# Swapping side chains in a minibinder for a Clp R domain-containing protein

Our target was a Clp R domain-containing protein: MFDRFTENAIKAIELAQKETICLGHNLVGTEMILLGLIGEGTNIAAKAFESMGIGLNDARVEVDNKLYMILGYSYPKRKKAIGKCSGIVEVEIPFTSNAKRIIEMSIEEAQKHVPRLDLSRHSYIGTEHLLISLLLPNGGGLAIDVLEELGVDPSNILQASVATIYCML

We started from this 67-residue minibinder: QREEQLRLAEQPLADVRARRRRRREGGELSEEQEAAFILLERLLELMIELYRSNPPSAAARFSPFSF

Every structure and binding effect here was computed, and only experiments could confirm them.

## A18E

We began with A18E, at a binder alanine in helix 1 with no lasting target contact. Given this swap, predicted binding stayed level. The glutamate found no partner either, which probably explained the result, and we kept the starting design.

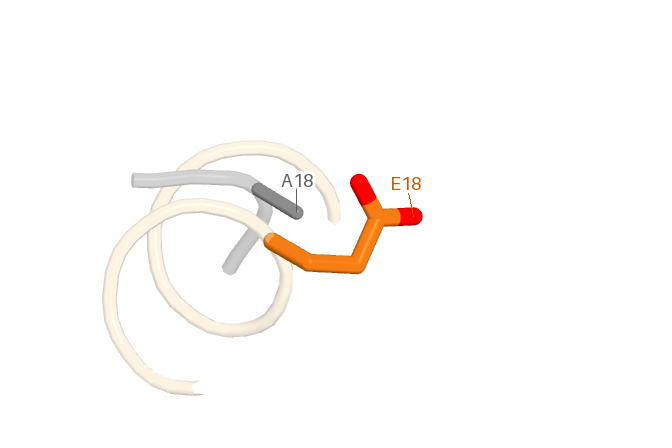
Here is A18E, with no target residue near enough to draw; close-ups show old side chains in gray, new ones in orange and target residues in blue. The close-ups each come from a single predicted structure, whose polar contacts are dashed; the text counts only contacts that most of the models share.

## L40A and M47L

Next came L40A and M47L in helix 2. Binder Leu40 had rested against target Val162, Ile165 and Tyr166, and binder Met47 against target Leu158 and Gln159. If I had to sum up the prediction in a word, it'd be better.

The pose shifted: Ala40 only grazed the target, while Leu47 kept methionine's partners and added target Ser155. Less bulk may have let the helix settle more comfortably, though I couldn't credit either swap alone. Both were carried forward.

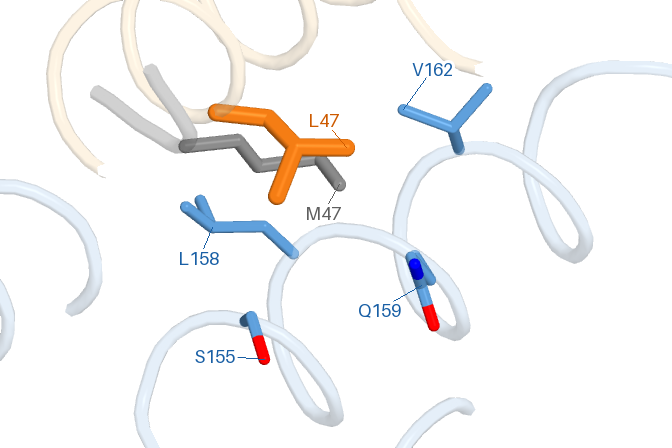
M47L appears with target Ser155, Leu158, Gln159 and Val162.

## F37W and L44W

This step combined F37W and L44W, where binder Phe37 had touched target Leu169 and binder Leu44 had touched target Val162. Against the best design so far, predicted binding was far weaker. No reliable pose emerged, so I could only suspect that two tryptophans were too bulky for this face. We dropped both.

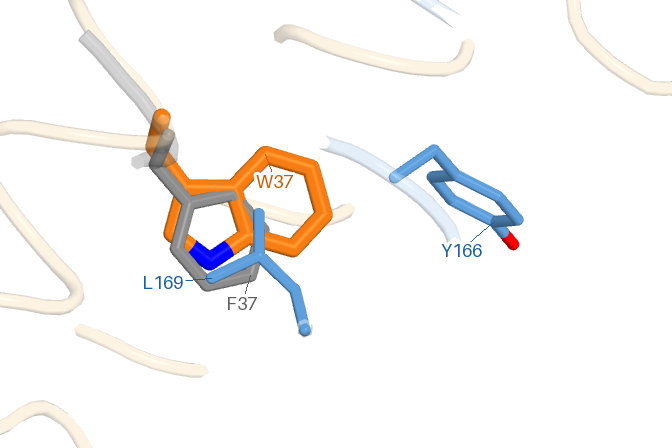
F37W is shown beside target Tyr166 and Leu169.

## R19I and Y51I

Then came R19I and Y51I. Binder Arg19 had hydrogen-bonded to target Tyr166 and leaned on it and Leu169; binder Tyr51 had touched target Ser155 and hydrogen-bonded to Gln159. With these swaps included, the binder was expected to underperform the best design so far.

The pose moved, and neither isoleucine held a target contact. Shorter, nonpolar side chains probably couldn't bridge those gaps, though either swap could have caused the loss. Neither stayed.

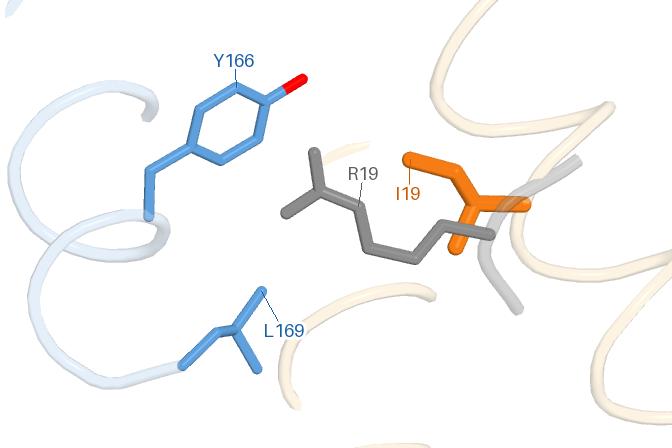
Here is R19I with target Tyr166 and Leu169.

## D15E and L46I

D15E changed a binder aspartate with no steady partner, and L46I a leucine lying against target Ile132 and Leu158. With both in place, modelled binding was about the same as for the best design so far. In a shifted pose, binder Ile46 kept those partners and added target Leu136, while Glu15 stayed free. Both swaps preserved side-chain character, perhaps explaining the tie, and neither was kept.

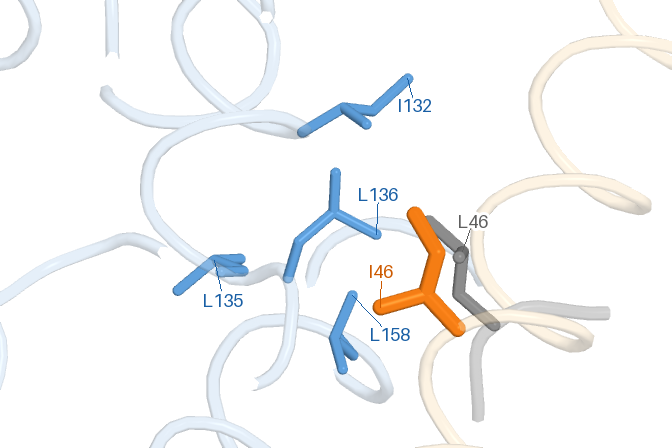
L46I is drawn among target Ile132, Leu135, Leu136 and Leu158.

## R23V

R23V replaced a helix 1 arginine that had hydrogen-bonded to the backbone of target Leu169. Predicted binding afterward was worse than that of the best design so far. Valine made no lasting contact, and binder Arg19 also lost its hydrogen bond to target Tyr166. A long hydrogen-bond donor apparently helped hold the end of the target chain, so Arg23 stayed.

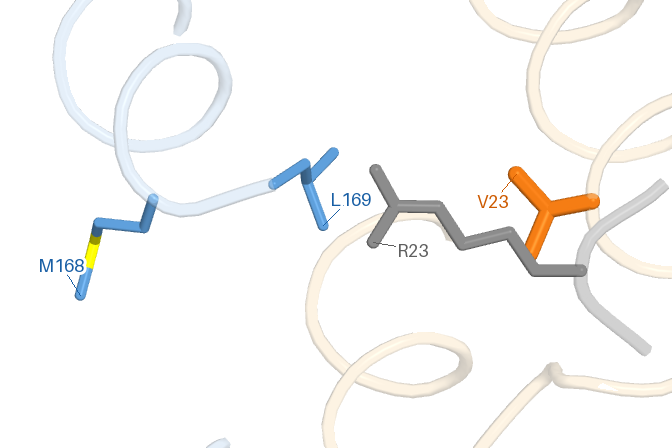
R23V appears near target Met168 and Leu169.

## E32A

E32A trimmed a helix 2 glutamate that had only brushed target Met168. Computed binding held level. The alanine merely grazed target Leu119, suggesting a peripheral position, and we left the swap behind.

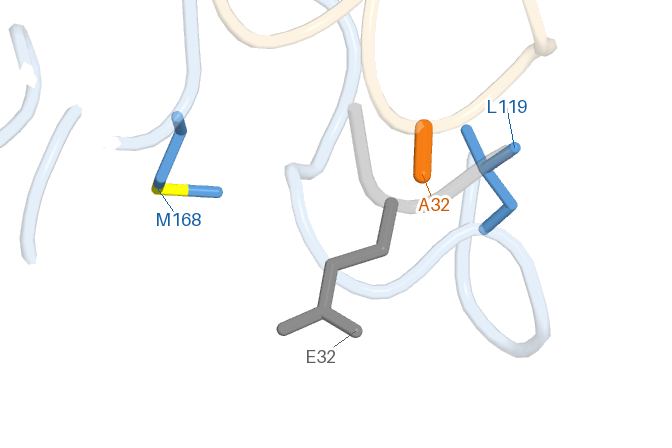
Here is E32A with target Leu119 and Met168.

## R42A and Y51E

This step paired R42A with Y51E. Binder Arg42 had formed a salt bridge with target Glu109 and rested on His113; binder Tyr51 had engaged target Ser155 and Gln159. My one word for the prediction would be worse.

The binder took a different pose, with its Ala42 against target Ile132 and its Glu51 lacking a steady partner. Losing the charge pair was a plausible cause, but this step couldn't separate the swaps. We discarded both.

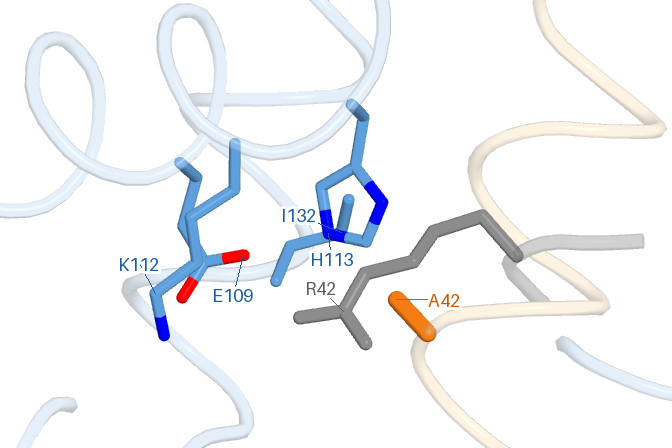
R42A is shown with target Glu109, Lys112, His113 and Ile132.

## A36L and R42H

A36L enlarged a binder alanine that had skimmed target Ile165, Met168 and Leu169, while R42H replaced the arginine paired with target Glu109. Versus the best design so far, the prediction was equivalent.

The pose shifted, and binder Leu36 settled against those nonpolar residues. Binder His42 still touched target His113, but offered Glu109 a hydrogen bond instead of a salt bridge. A gain and a loss may have cancelled, and the pair wasn't adopted.

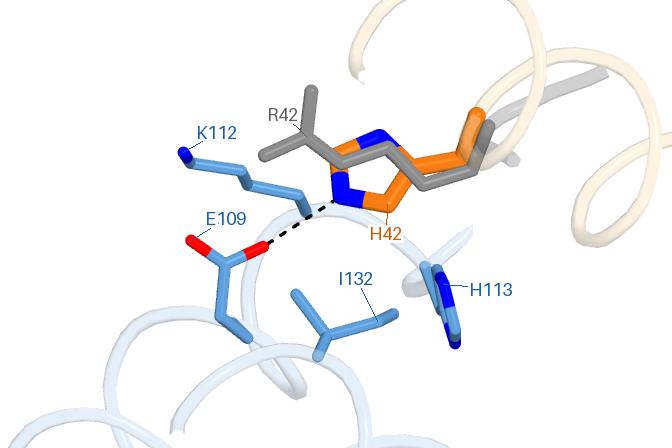
R42H appears with target Glu109, Lys112, His113 and Ile132.

## I38T and Y51E

Next were I38T, where binder Ile38 had grazed target His113, and Y51E, at the tyrosine contacting target Ser155 and Gln159. With both included, the binder was expected to track the best design so far closely.

Binder Thr38 still grazed that histidine, and Glu51 hydrogen-bonded to target Ser155. Glutamate's being tolerated here made R42A the likelier cause of the earlier loss. We kept neither swap.

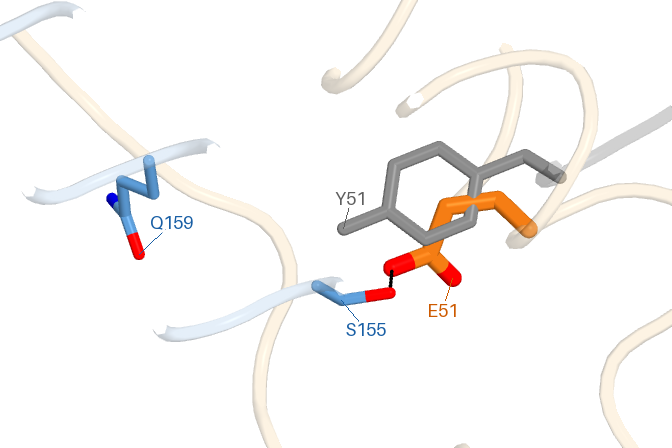
Here is Y51E beside target Ser155 and Gln159.

## F65Q

F65Q altered a binder loop phenylalanine with no stable target contact. With glutamine in place, predicted binding roughly matched the best design so far. It made no stable contact either, so polarity seemed unimportant here, and Phe65 remained.

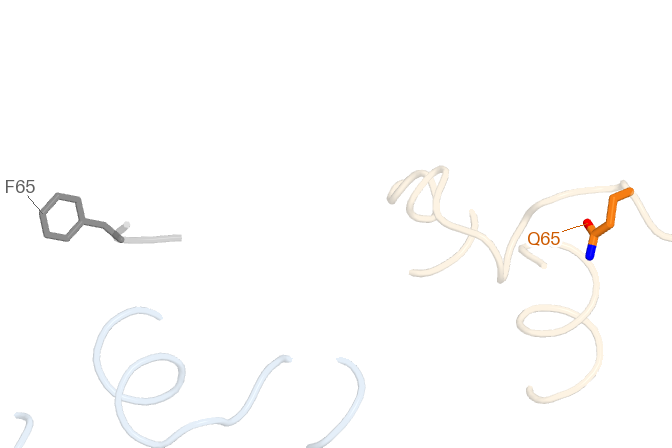
F65Q is shown with the old binder overlaid on the new pose and no target residue within drawing range.

## L46E

L46E put a charge where binder Leu46 had nestled against target Ile132 and Leu158. Modelled binding after this swap fell below that of the best design so far. The glutamate touched target Leu136 and Leu158 but lost Ile132. A carboxylate probably paid a price for shedding water among these nonpolar neighbours, and we kept leucine.

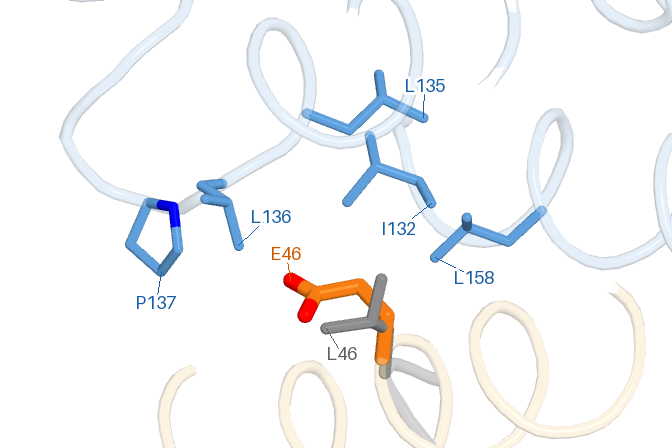
L46E is drawn among target Ile132, Leu135, Leu136, Pro137 and Leu158.

## F65M

F65M returned to the binder loop, where Phe65 had no regular partner. Predicted binding, given methionine, stayed level. Again no lasting contact formed, consistent with a position outside the interface, and we set the swap aside.

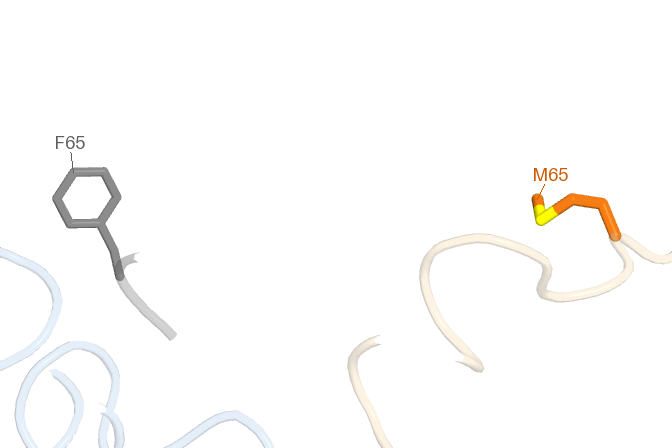
F65M appears with the old binder laid over the new pose and no target residue close enough to show.

## Y51F

Y51F removed the hydroxyl from binder Tyr51, which had rested on target Ser155 and hydrogen-bonded to Gln159. In a word, the prediction was neutral. Phenylalanine kept the serine contact without the hydrogen bond, suggesting that bond contributed little. Tyrosine stayed.

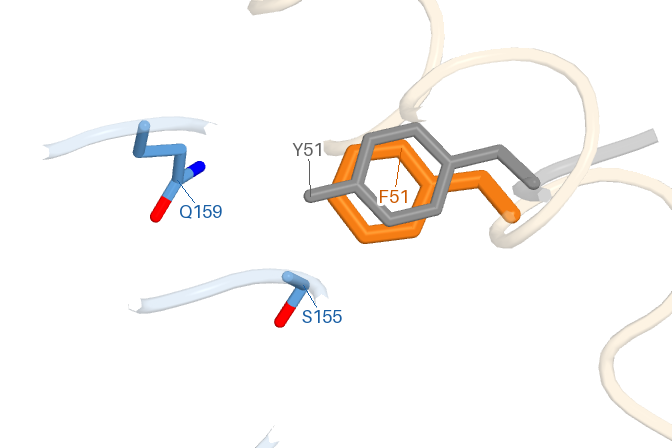
Here is Y51F with target Ser155 and Gln159.

## L46Y

L46Y introduced a ring where binder Leu46 had met target Ile132 and Leu158. Compared with the best design so far, computed binding was far weaker.

In a shifted pose, the tyrosine hydrogen-bonded to target Glu109 and touched Ile132 and Leu136, but lost Leu158. Since isoleucine had been tolerated and glutamate had not, I inferred that this patch preferred a moderately sized, nonpolar side chain. We rejected the swap.

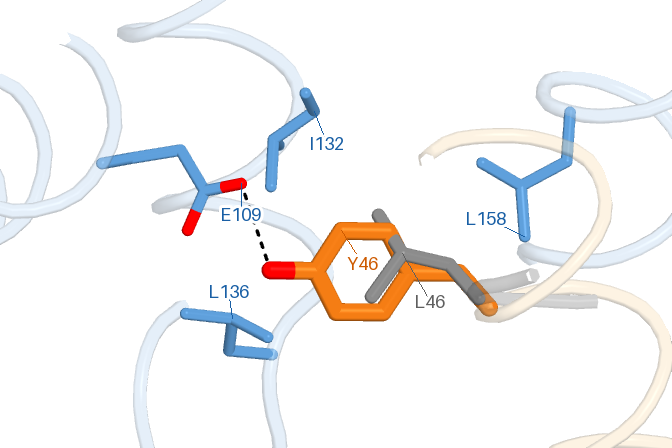
L46Y is shown with target Glu109, Ile132, Leu136 and Leu158.

## A36L

Now A36L came alone, at the binder alanine that had scarcely reached target Ile165, Met168 and Leu169. With it included, the binder was predicted to outbind the best design so far.

Leucine pressed against those residues, and binder Gln33 picked up target Leu169. Filling this hydrophobic space apparently outweighed lost helix 1 contacts, including binder Arg19's hydrogen bond to target Tyr166. The result also suggested that R42H had masked the benefit earlier. We carried A36L forward.

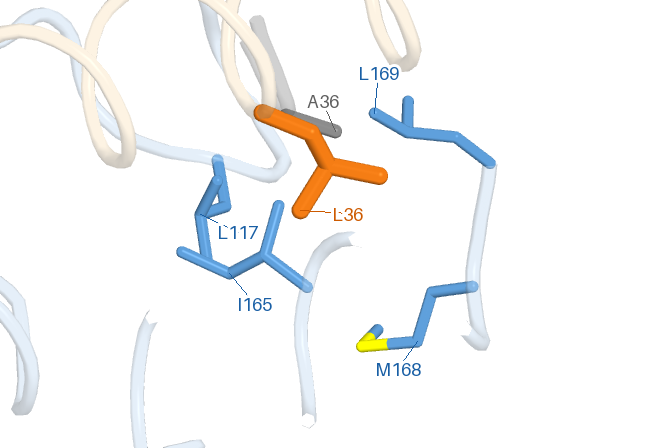
A36L appears among target Leu117, Ile165, Met168 and Leu169.

## A40S and L44M

A40S and L44M changed binder Ala40, which had sat against target Ile165, and binder Leu44, against target Val162. With both in place, predicted binding was much weaker than for the best design so far.

Both new residues kept those partners, so the local contacts didn't explain it. Elsewhere, binder Arg23 lost its hydrogen bond and Tyr51 left target Ser155, while the binder's loop gained contacts. A hydroxyl on a greasy surface or a more flexible methionine might have been costly. Neither was kept.

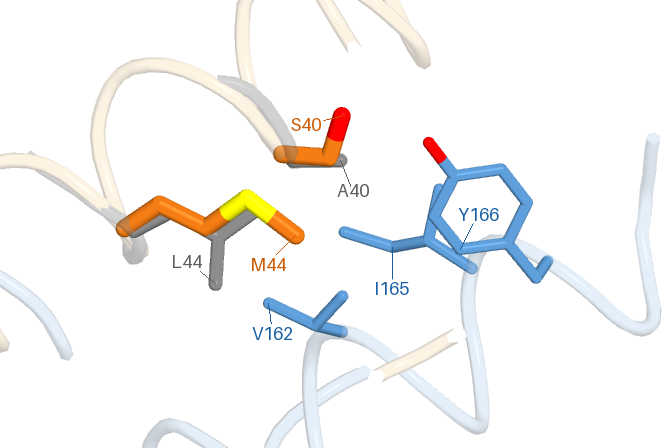
A40S and L44M are drawn with target Val162, Ile165 and Tyr166.

## L50Y and S53T

Then came L50Y and S53T. Binder Leu50 had lain against target Pro154 and Ser155, while binder Ser53 had no steady partner. Predicted binding after these swaps was better than that of the best design so far.

Tyr50 kept leucine's partners, and Thr53 stayed free. A broad ring may have covered the proline better, though neither swap was tested alone. Both were carried forward.

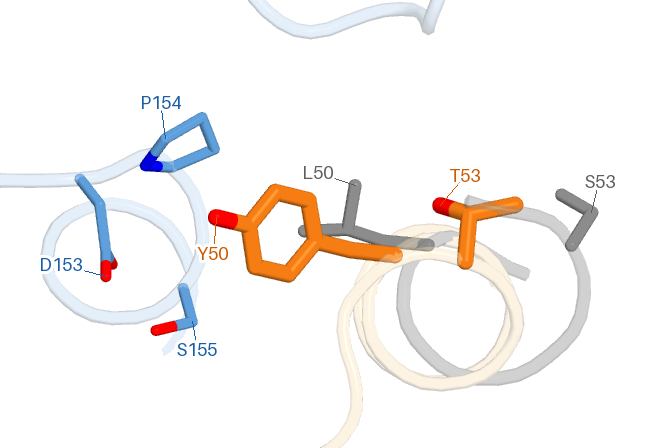
Here are L50Y and S53T with target Asp153, Pro154 and Ser155.

## F62Y

F62Y added a hydroxyl to a binder loop phenylalanine with no persistent target contact. Computed binding stayed level. Tyrosine found no steady partner either, probably explaining the tie, and we retained Phe62.

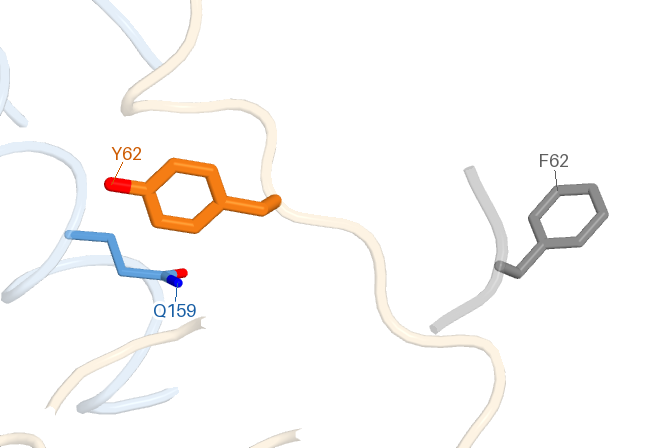
F62Y appears near target Gln159, with the old binder overlaid on the new pose.

## What this target wanted

The best design overall carried A36L, L40A, M47L, L50Y and S53T, and was predicted to bind far better than the start: QREEQLRLAEQPLADVRARRRRRREGGELSEEQEALFILAERLLELLIEYYRTNPPSAAARFSPFSF

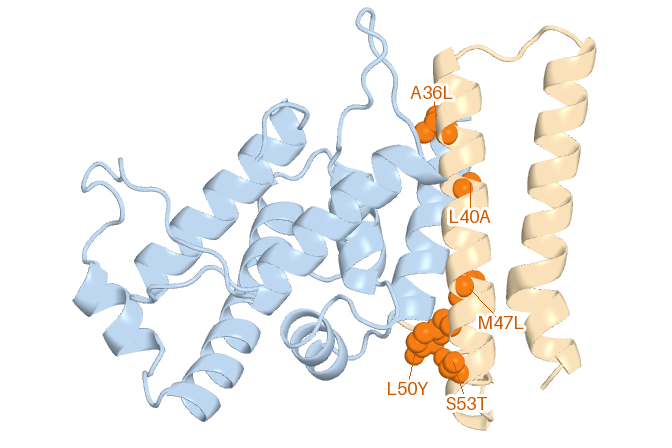
The final complex shows the target in pale blue and the binder in pale orange, with changed side chains as orange spheres.

The predictions favored a largely nonpolar face on binder helix 2. Its Leu36, Phe37, Leu39 and small Ala40 covered the target around Ile165 and Leu169. Its Leu43, Leu44, Leu46 and Leu47 met the surface around target Ile132, Leu158 and Val162, and its Tyr50 and Tyr51 lay by target Ser155.

They also favored arginine at binder position 42, opposite target Glu109, and at 23, although the latter's hydrogen bond wasn't seen in the final interface. The swaps at binder positions 18, 32, 62 and 65 mattered little.

As for what to avoid, the predictions argued against glutamate or tyrosine at binder position 46, paired tryptophans at 37 and 44, paired isoleucines at 19 and 51, and serine at 40 together with methionine at 44. Above all, they favored nonpolar side chains sized to the space available.